Scientist: The target is topoisomerase II from Gammaproteobacteria, possibly a single domain of it: MNTQNNSRLIVDLTLSAEKYQLMYAGAAKHVLAYTRDGRSIRFPAHILRPFVTRDGVQGSFVIEFDQNNRFVGINRL

The starting nanobody, numbered sequentially along its chain, is: EVQLVESGGGLVQAGGSLRLFCAASGFTVSDYFVSWLRQAPGKRREWVALITTGGTTDYADSVKDRFTISRDNAKNTVSLQMNSLKPEDTAIYFCARLDGVIGPRDPDFYDYWGQGTQVTVSS

In silico complex, binder last:
């Protein structure tokens, strides 16, 4: 696997529990977000599930995409 | 208390220009994404333009190159310069604040809204 061509983008999230429910209930299953450097990305809403608490999703995350803009992984920063 | 108050709406002929203002209180406009959204008669609300915390701007395709969003941090205001107006731009225009960075083009994600200001473009 050639991960040297992957992109890694930082997203700073302050997503309330109510907004998480909106995001997850959406028919498209993907969400648009802005990264720390001001670019917009789309990712599958479900990738945030491991980080959800009673207060929603809070924190900074690194989201990785491959050369075809397919989701590879997400980690807390 | 977070408040947003829109002003500058009115009646204008097609091809004309109008500038809207959004006065914010209870928060600093540069700390949040702020958008203009609009609702035409009989239609759903639609996103028009946003300005990010870093000053990056984005526009709906229908208004691109005709509308300009800007921010005045000293006055704590966001404005929308609307040029080359068309009858299709007739709507109530709202200023709204997004908490966070998710769903910036989706009206359902916006947390605080102004009362709106009417823009009517006559043919």
């Amino acid at each position: 696997m050639n991960t040297q061509n992957n992109s890694r983008l930082i997203v700073d999230l302050t997503l309330s529990a109510e907004k998480y429910q909106l995001m997850y209930a959406g028919a498209a299953k993907h969400v648009l977000a802005y990264t720390r450097d001001g670019r917009s990305i789309r990712f599958p809403a479900h990738i945030l599930r491991p980080f959800v608490t009673r207060d929603g999703v809070q924190g900074s995350f690194v989201i990785e995409f491959d050369q075809n803009n397919r989701f590879v992984g997400i980690n807390r920063l | 208390e977070v408040q947003l108050v829109e002003s500058g709406g009115g009646l204008v002929q097609a091809g004309g220009s109008l500038r809207l203002f959004c006065a914010a209180s209870g928060f600093t406009v540069s700390d949040y994404f702020v958008s203009w959204l609009r609702q035409a008669p009989g239609k759903r609300r639609e996103w028009v333009a946003l300005i990010t915390t870093g000053g990056t701007t984005d526009y709906a395709d229908s208004v691109k190159d005709r509308f300009t969003i800007s921010r005045d941090n000293a006055k704590n205001t966001v404005s929308l310069q609307m040029n080359s107006l068309k009858p299709e731009d007739t709507a109530i225009y709202f200023c709204a604040r997004l908490d966070g960075v998710i769903g910036p083009r989706d009206p359902d994600f916006y947390d605080y809204w102004g009362q709106g200001t009417q823009v009517t473009v006559s043919s």

All structures and binding changes here are computed predictions, not measurements.

Is the interaction with the target likely to be reinforced by D106L/F109L in the binder?

Colleague: Yes, it is predicted to be greatly reinforced, and this becomes the parent sequence. In CDR3, D106 has no stable contact, whereas leucine reaches the target's M23 and A27, plausibly suiting that nonpolar patch. L109 keeps phenylalanine's contacts with target K19 and M23 but loses L22. Binder L50 and D108 gain packing, while D58 and D99 lose hydrogen bonds. Neither replacement can be credited alone.

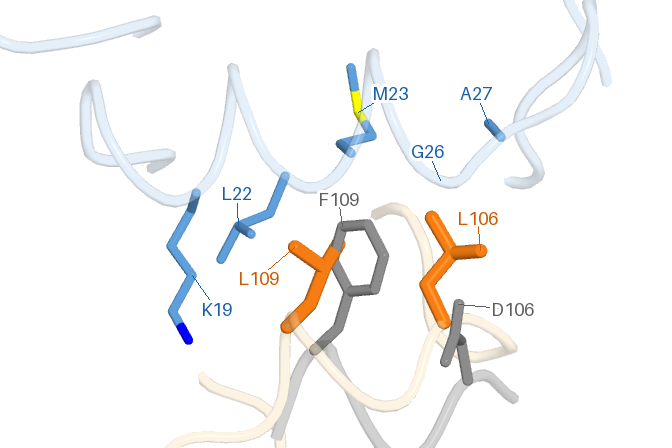
D106L/F109L, with old side chains gray, new ones orange, and target residues K19, L22, M23 and A27 blue. Throughout, dashed lines are the polar contacts of just the one model drawn; only those that persist from model to model count as bonds in the text.

Scientist: Would R105L/Y110W be a step backward for this binder?

Colleague: Yes, predicted binding worsens sharply. In the parent's CDR3, R105 lies against target L32, while Y110 has no lasting contact. The candidate cannot be placed reliably on the target, so its new contacts are unknown and the cause stays open.

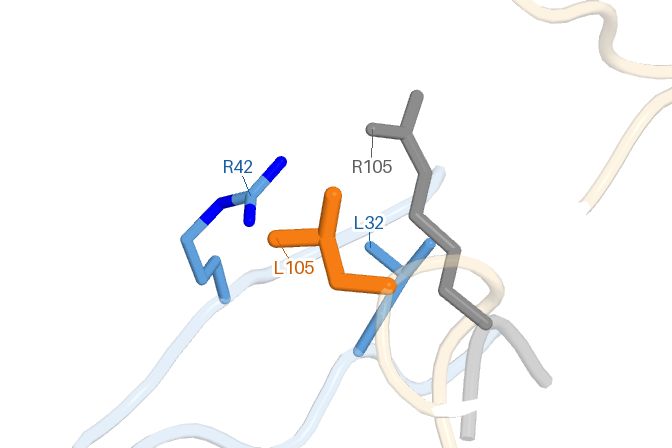
R105L beside target L32 and R42.

Scientist: If we make D108W/L109D, do we lose affinity?

Colleague: Yes, predicted affinity falls steeply. Both CDR3 positions meet a target helix, D108 at L22 and L109 at K19 and M23. No dependable arrangement emerges for the candidate. Aspartate may be costly to bury where leucine sits, even near a lysine, or tryptophan may be too bulky.

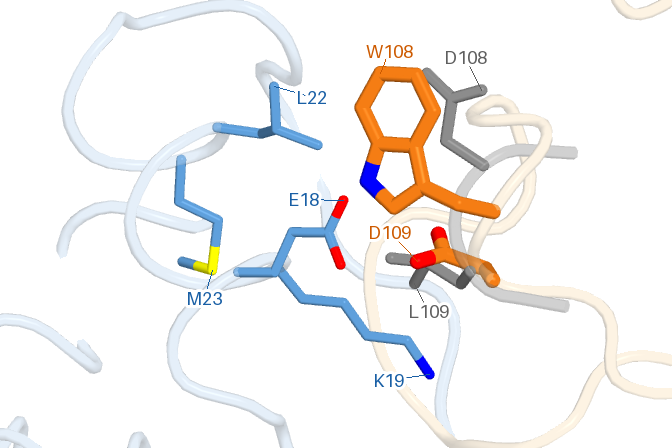
D108W/L109D with target E18, K19, L22 and M23.

Scientist: What does V101M/I102M do to affinity for the target?

Colleague: It lowers computed affinity greatly. In CDR3, V101 pairs its backbone with target Y34, and I102 nestles among target L13, L15, M23, V31 and A33. The new binding geometry is uncertain. Valine and isoleucine branch near the backbone and favor extended strands, so flexible methionines may support this pairing less well.

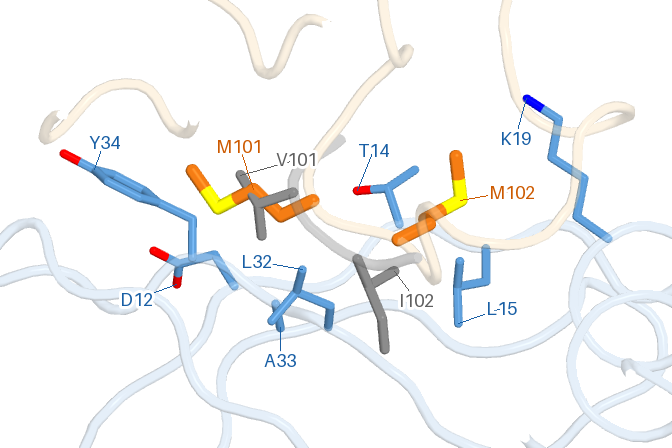
V101M/I102M near target L15, L32, A33 and Y34.

Scientist: Can you tell me whether T56S/P104V damages the interface?

Colleague: It is predicted to benefit binding, and this becomes the parent sequence. Position 56 in CDR2 makes no consistent contact either way. In CDR3, V104 rests on target L32 and Y34 just as proline does, while binder L109 shifts its packing from target K19 to L22. Valine may suit the neighboring backbone pairing better, but the contacts do not clearly explain the gain or assign it to either replacement.

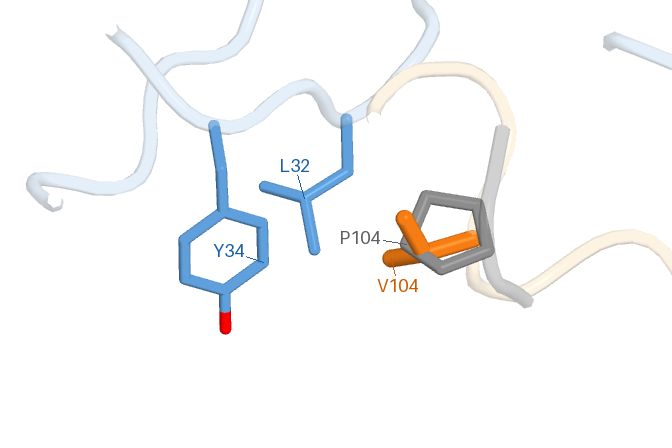
P104V against target L32 and Y34.

Scientist: I need a binder at least as good as the parent sequence. Does V104P/L109F clear that bar?

Colleague: No, it is predicted to fall far short. Both replacements restore starting residues. P104 still meets target L32 and Y34, and F109 touches target L15, K19 and M23. However, binder I102 loses target F43, and binder L106 loses M23. The rigid proline, the larger ring or both may change how CDR3 sits.

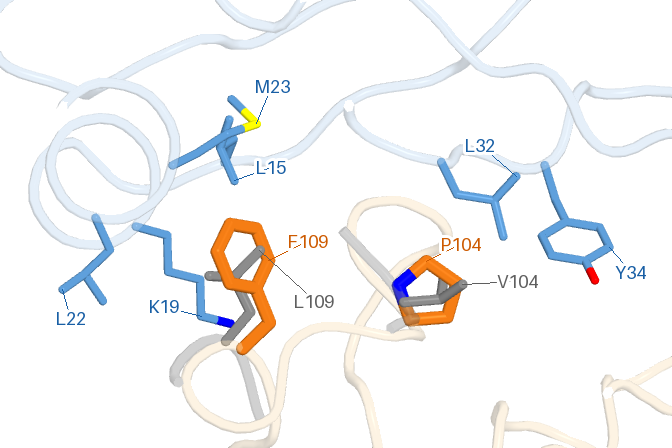
V104P/L109F with target L15, K19, M23, L32 and Y34.

Scientist: Is L50N/V101T likely to reinforce the interaction?

Colleague: No, the modelled interaction is badly undermined. In CDR2, N50 trades leucine's packing against target Y34 for a hydrogen bond. T101 bonds to the backbone of target D12, giving up both backbone pairing and packing with Y34, and binder V104 loses target L32. The new polar bonds apparently do not repay what is lost.

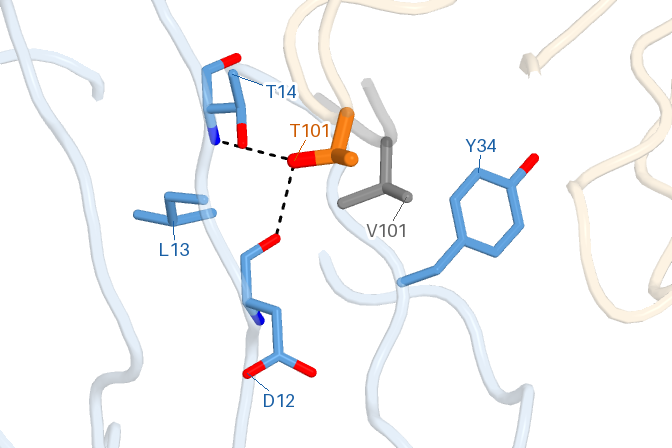
V101T near target D12, L13, T14 and Y34.

Scientist: Would L50V/G103A be a step backward?

Colleague: Yes, a large one for predicted binding. In the parent, L50 touches target Y34, and G103 in CDR3 pairs its backbone with target L32. The candidate has no trustworthy placement. Valine may be too short to reach, or the loop may need glycine's small size and backbone freedom.

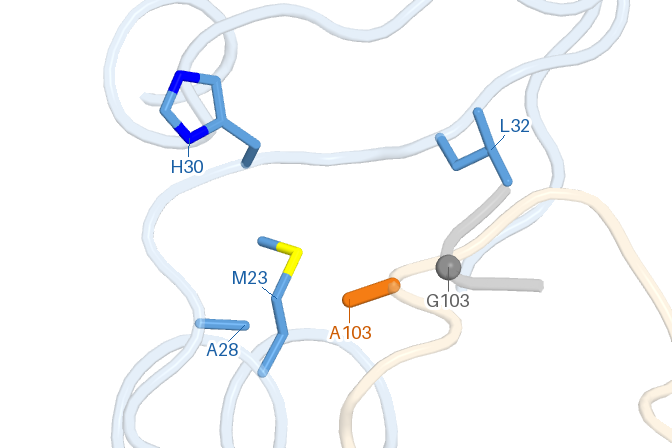
G103A among target M23, A28, H30 and L32.

Scientist: Do we lose affinity with F33V/D108V?

Colleague: Yes, expected affinity drops a long way. F33 in CDR1 leans on target Y34, whereas D108 now only grazes target L22. How the candidate docks is unresolved. Losing the aromatic partner for Y34 is a plausible cause, though D108 could also matter to the loop's shape.

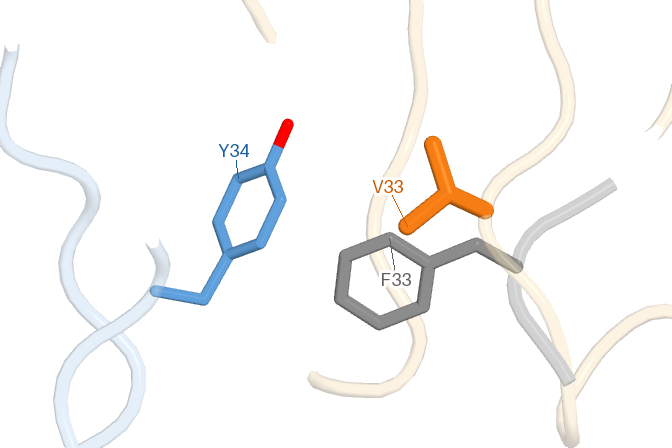
F33V beside target Y34.

Scientist: What does L50W/T52L do to affinity?

Colleague: It lowers predicted affinity substantially. Both CDR2 residues sit against target Y34 in the parent, and both replacements are larger. Crowding around that tyrosine is a reasonable guess, but there is no reliable complex to confirm it.

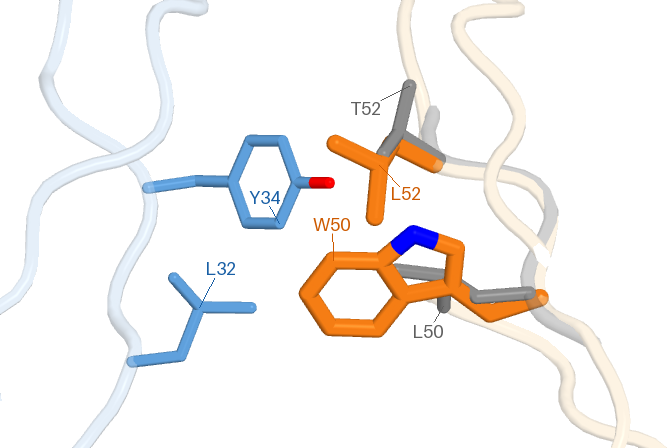
L50W/T52L laid onto the parent's pose, with target L32 and Y34.

Scientist: Does V101I/L106S damage the interface?

Colleague: Yes, binding is predicted to suffer severely. The parent's V101 engages target Y34, and its L106 covers target M23. The new contacts cannot be read with confidence. Serine offers little nonpolar surface for the methionine, and isoleucine's extra carbon might disturb the fit at Y34.

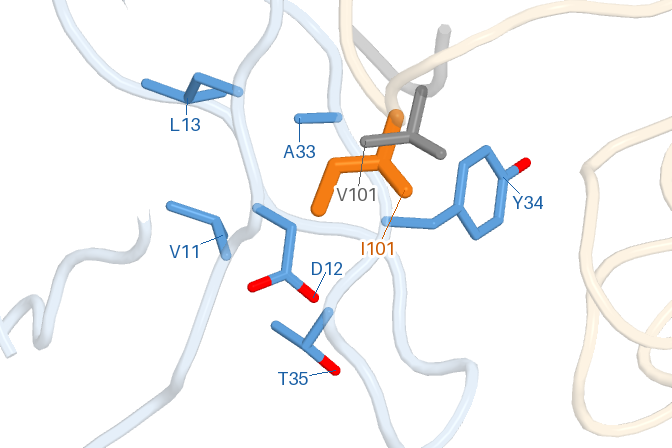
V101I near target D12, L13, A33 and Y34.

Scientist: Is D58L/L109Y at least as good as the parent sequence?

Colleague: No, its computed binding falls far below. D58 in CDR2 only brushes target L32 and Y34, while L109 fits against target L22 and M23 and makes a backbone hydrogen bond to K19. The candidate's orientation is unclear. Together with the phenylalanine candidate, this hints that rings suit position 109 less well, though neither change occurs alone.

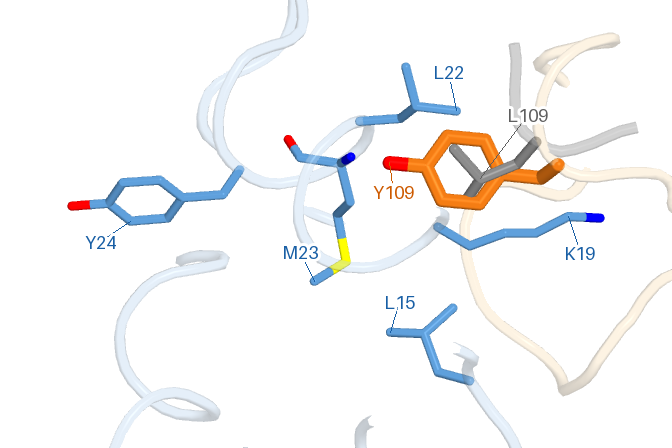
L109Y with target L15, K19, L22 and M23.

Scientist: Is the interaction likely to be reinforced by V104I/L109K?

Colleague: No, it is expected to be much weaker. V104 lies across target L32 and Y34, and L109 meets target L22 and M23. With no convincing complex for the candidate, I can only infer that lysine's charge suits the nonpolar helix face poorly, or that isoleucine crowds the strand.

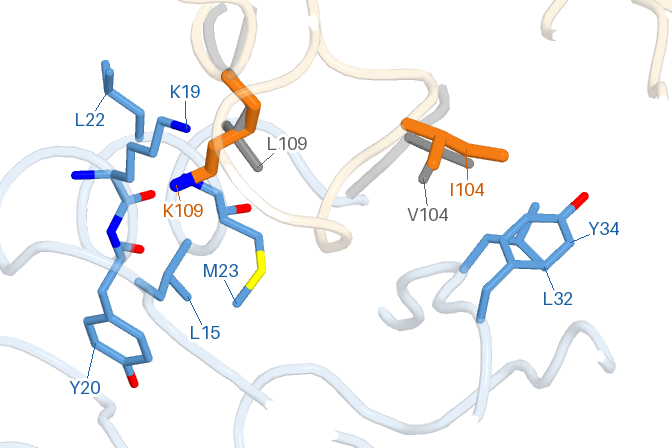
V104I/L109K overlaid on the parent's pose, with target L22, M23, L32 and Y34.

Scientist: Would T52S/I102V set this binder back?

Colleague: Yes, modelled binding becomes far worse. T52 contacts target Y34, and I102 fills a hydrophobic pocket formed by target L13, L15, M23, V31, A33 and F43. Each replacement removes just one carbon, yet no clear binding mode remains. That suggests a close fit matters at one or both sites.

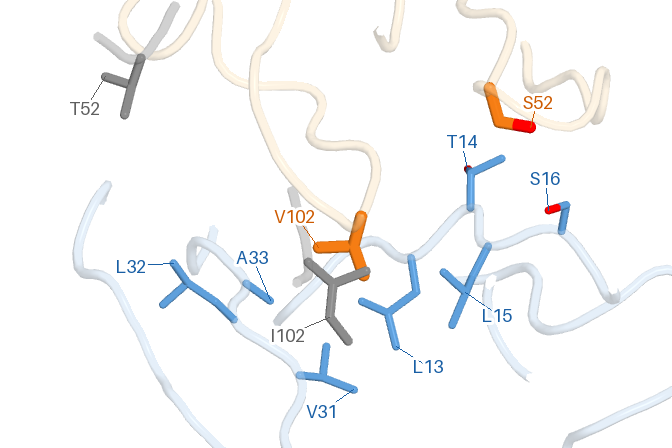
T52S/I102V with target L13, L15, V31 and A33.

Scientist: If we make L50M/L106Y, do we give up affinity?

Colleague: Yes, predicted affinity falls heavily. The parent's L50 and L106 touch target Y34 and M23 respectively, and where their replacements would sit is uncertain. Both still offer nonpolar surface, so shape may be the problem, since methionine is more flexible and tyrosine larger and flatter.

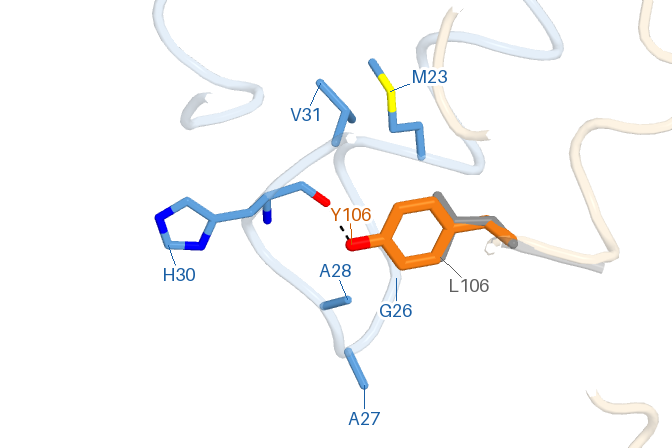
L106Y near target M23, A27, H30 and V31.

Scientist: How does G103W/R105I affect affinity?

Colleague: It lowers expected affinity sharply. Both parent residues engage target L32, G103 through its backbone and R105 by packing, probably with the hydrocarbon part of its side chain. The candidate has no well-defined position. Tryptophan in glycine's place could obstruct backbone pairing, though R105I may contribute.

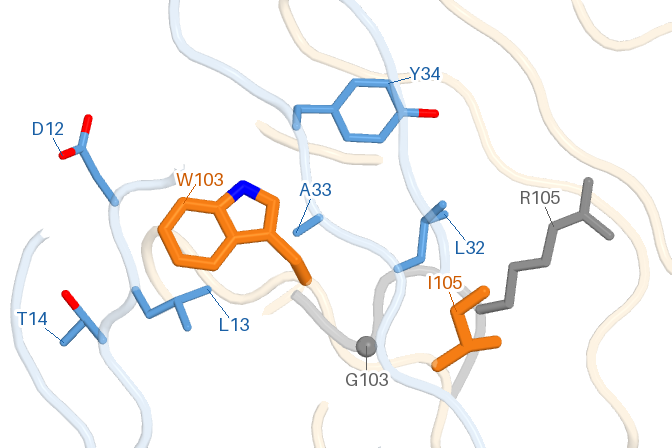
G103W/R105I with target D12, L13, L32 and Y34.

Scientist: Can you tell me whether L106I/D111G harms the interface?

Colleague: Yes, predicted binding suffers, though less than in the other setbacks. I106 only skims target M23 and V31, where leucine packs against M23. G111 in CDR3 loses aspartate's salt bridge to target K19, and binder L109 loses target L22. Both replacements may loosen the hold on the helix.

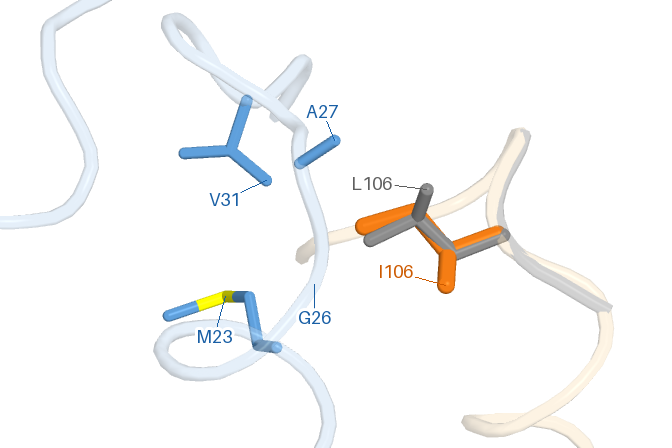
L106I beside target M23, G26, A27 and V31.

Scientist: Does I102D/V104Q at least match the parent sequence?

Colleague: No, it is predicted to miss by a wide margin. I102 occupies the target's hydrophobic pocket, and V104 covers target L32 and Y34. No credible docking emerges for the candidate. Burying aspartate's charge in that pocket would probably be costly, and glutamine adds polarity at another packing site.

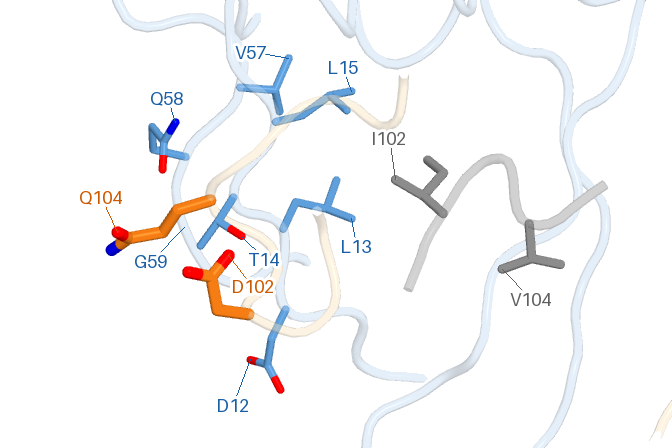
I102D/V104Q superimposed on the parent's pose, with target D12, L13, T14 and L15.

Scientist: Which design comes out best overall?

Colleague: The one carrying T56S/P104V/D106L/F109L. It has a confidently modelled interface and is predicted to bind far better than the starting nanobody: EVQLVESGGGLVQAGGSLRLFCAASGFTVSDYFVSWLRQAPGKRREWVALITTGGSTDYADSVKDRFTISRDNAKNTVSLQMNSLKPEDTAIYFCARLDGVIGVRLPDLYDYWGQGTQVTVSS

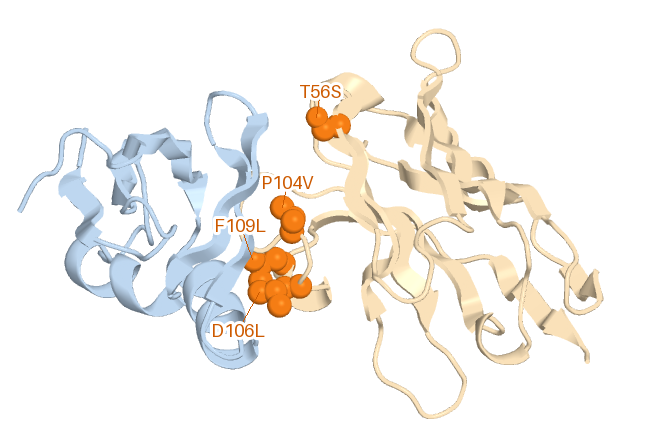
The whole final complex, with the target pale blue, the binder pale orange and the T56S/P104V/D106L/F109L side chains as orange spheres.

Scientist: So what does this target want from a binder?

Colleague: The predictions favor a CDR3 that pairs with a target strand, V101 with Y34 and G103 with L32, while I102 fills the hydrophobic pocket. Around target Y34, they favor the binder's aromatic F33, aliphatic L50 and compact T52, with V104 and R105 covering target L32. Along the target helix, they favor leucines at 106 and 109 against M23, an acidic D111 opposite K19, and backbone hydrogen bonds from D99 and L109 to that lysine. Binder S56 has no evident contact role.

Because the replacements come in pairs, these single-position preferences are inferences. The predictions argue against charged or polar residues at the nonpolar sites, rings at 106 or 109, and anything larger than glycine at 103. Even candidates with conservative changes fare badly, so the favored side chains match each site in size and branching as well as in hydrophobicity.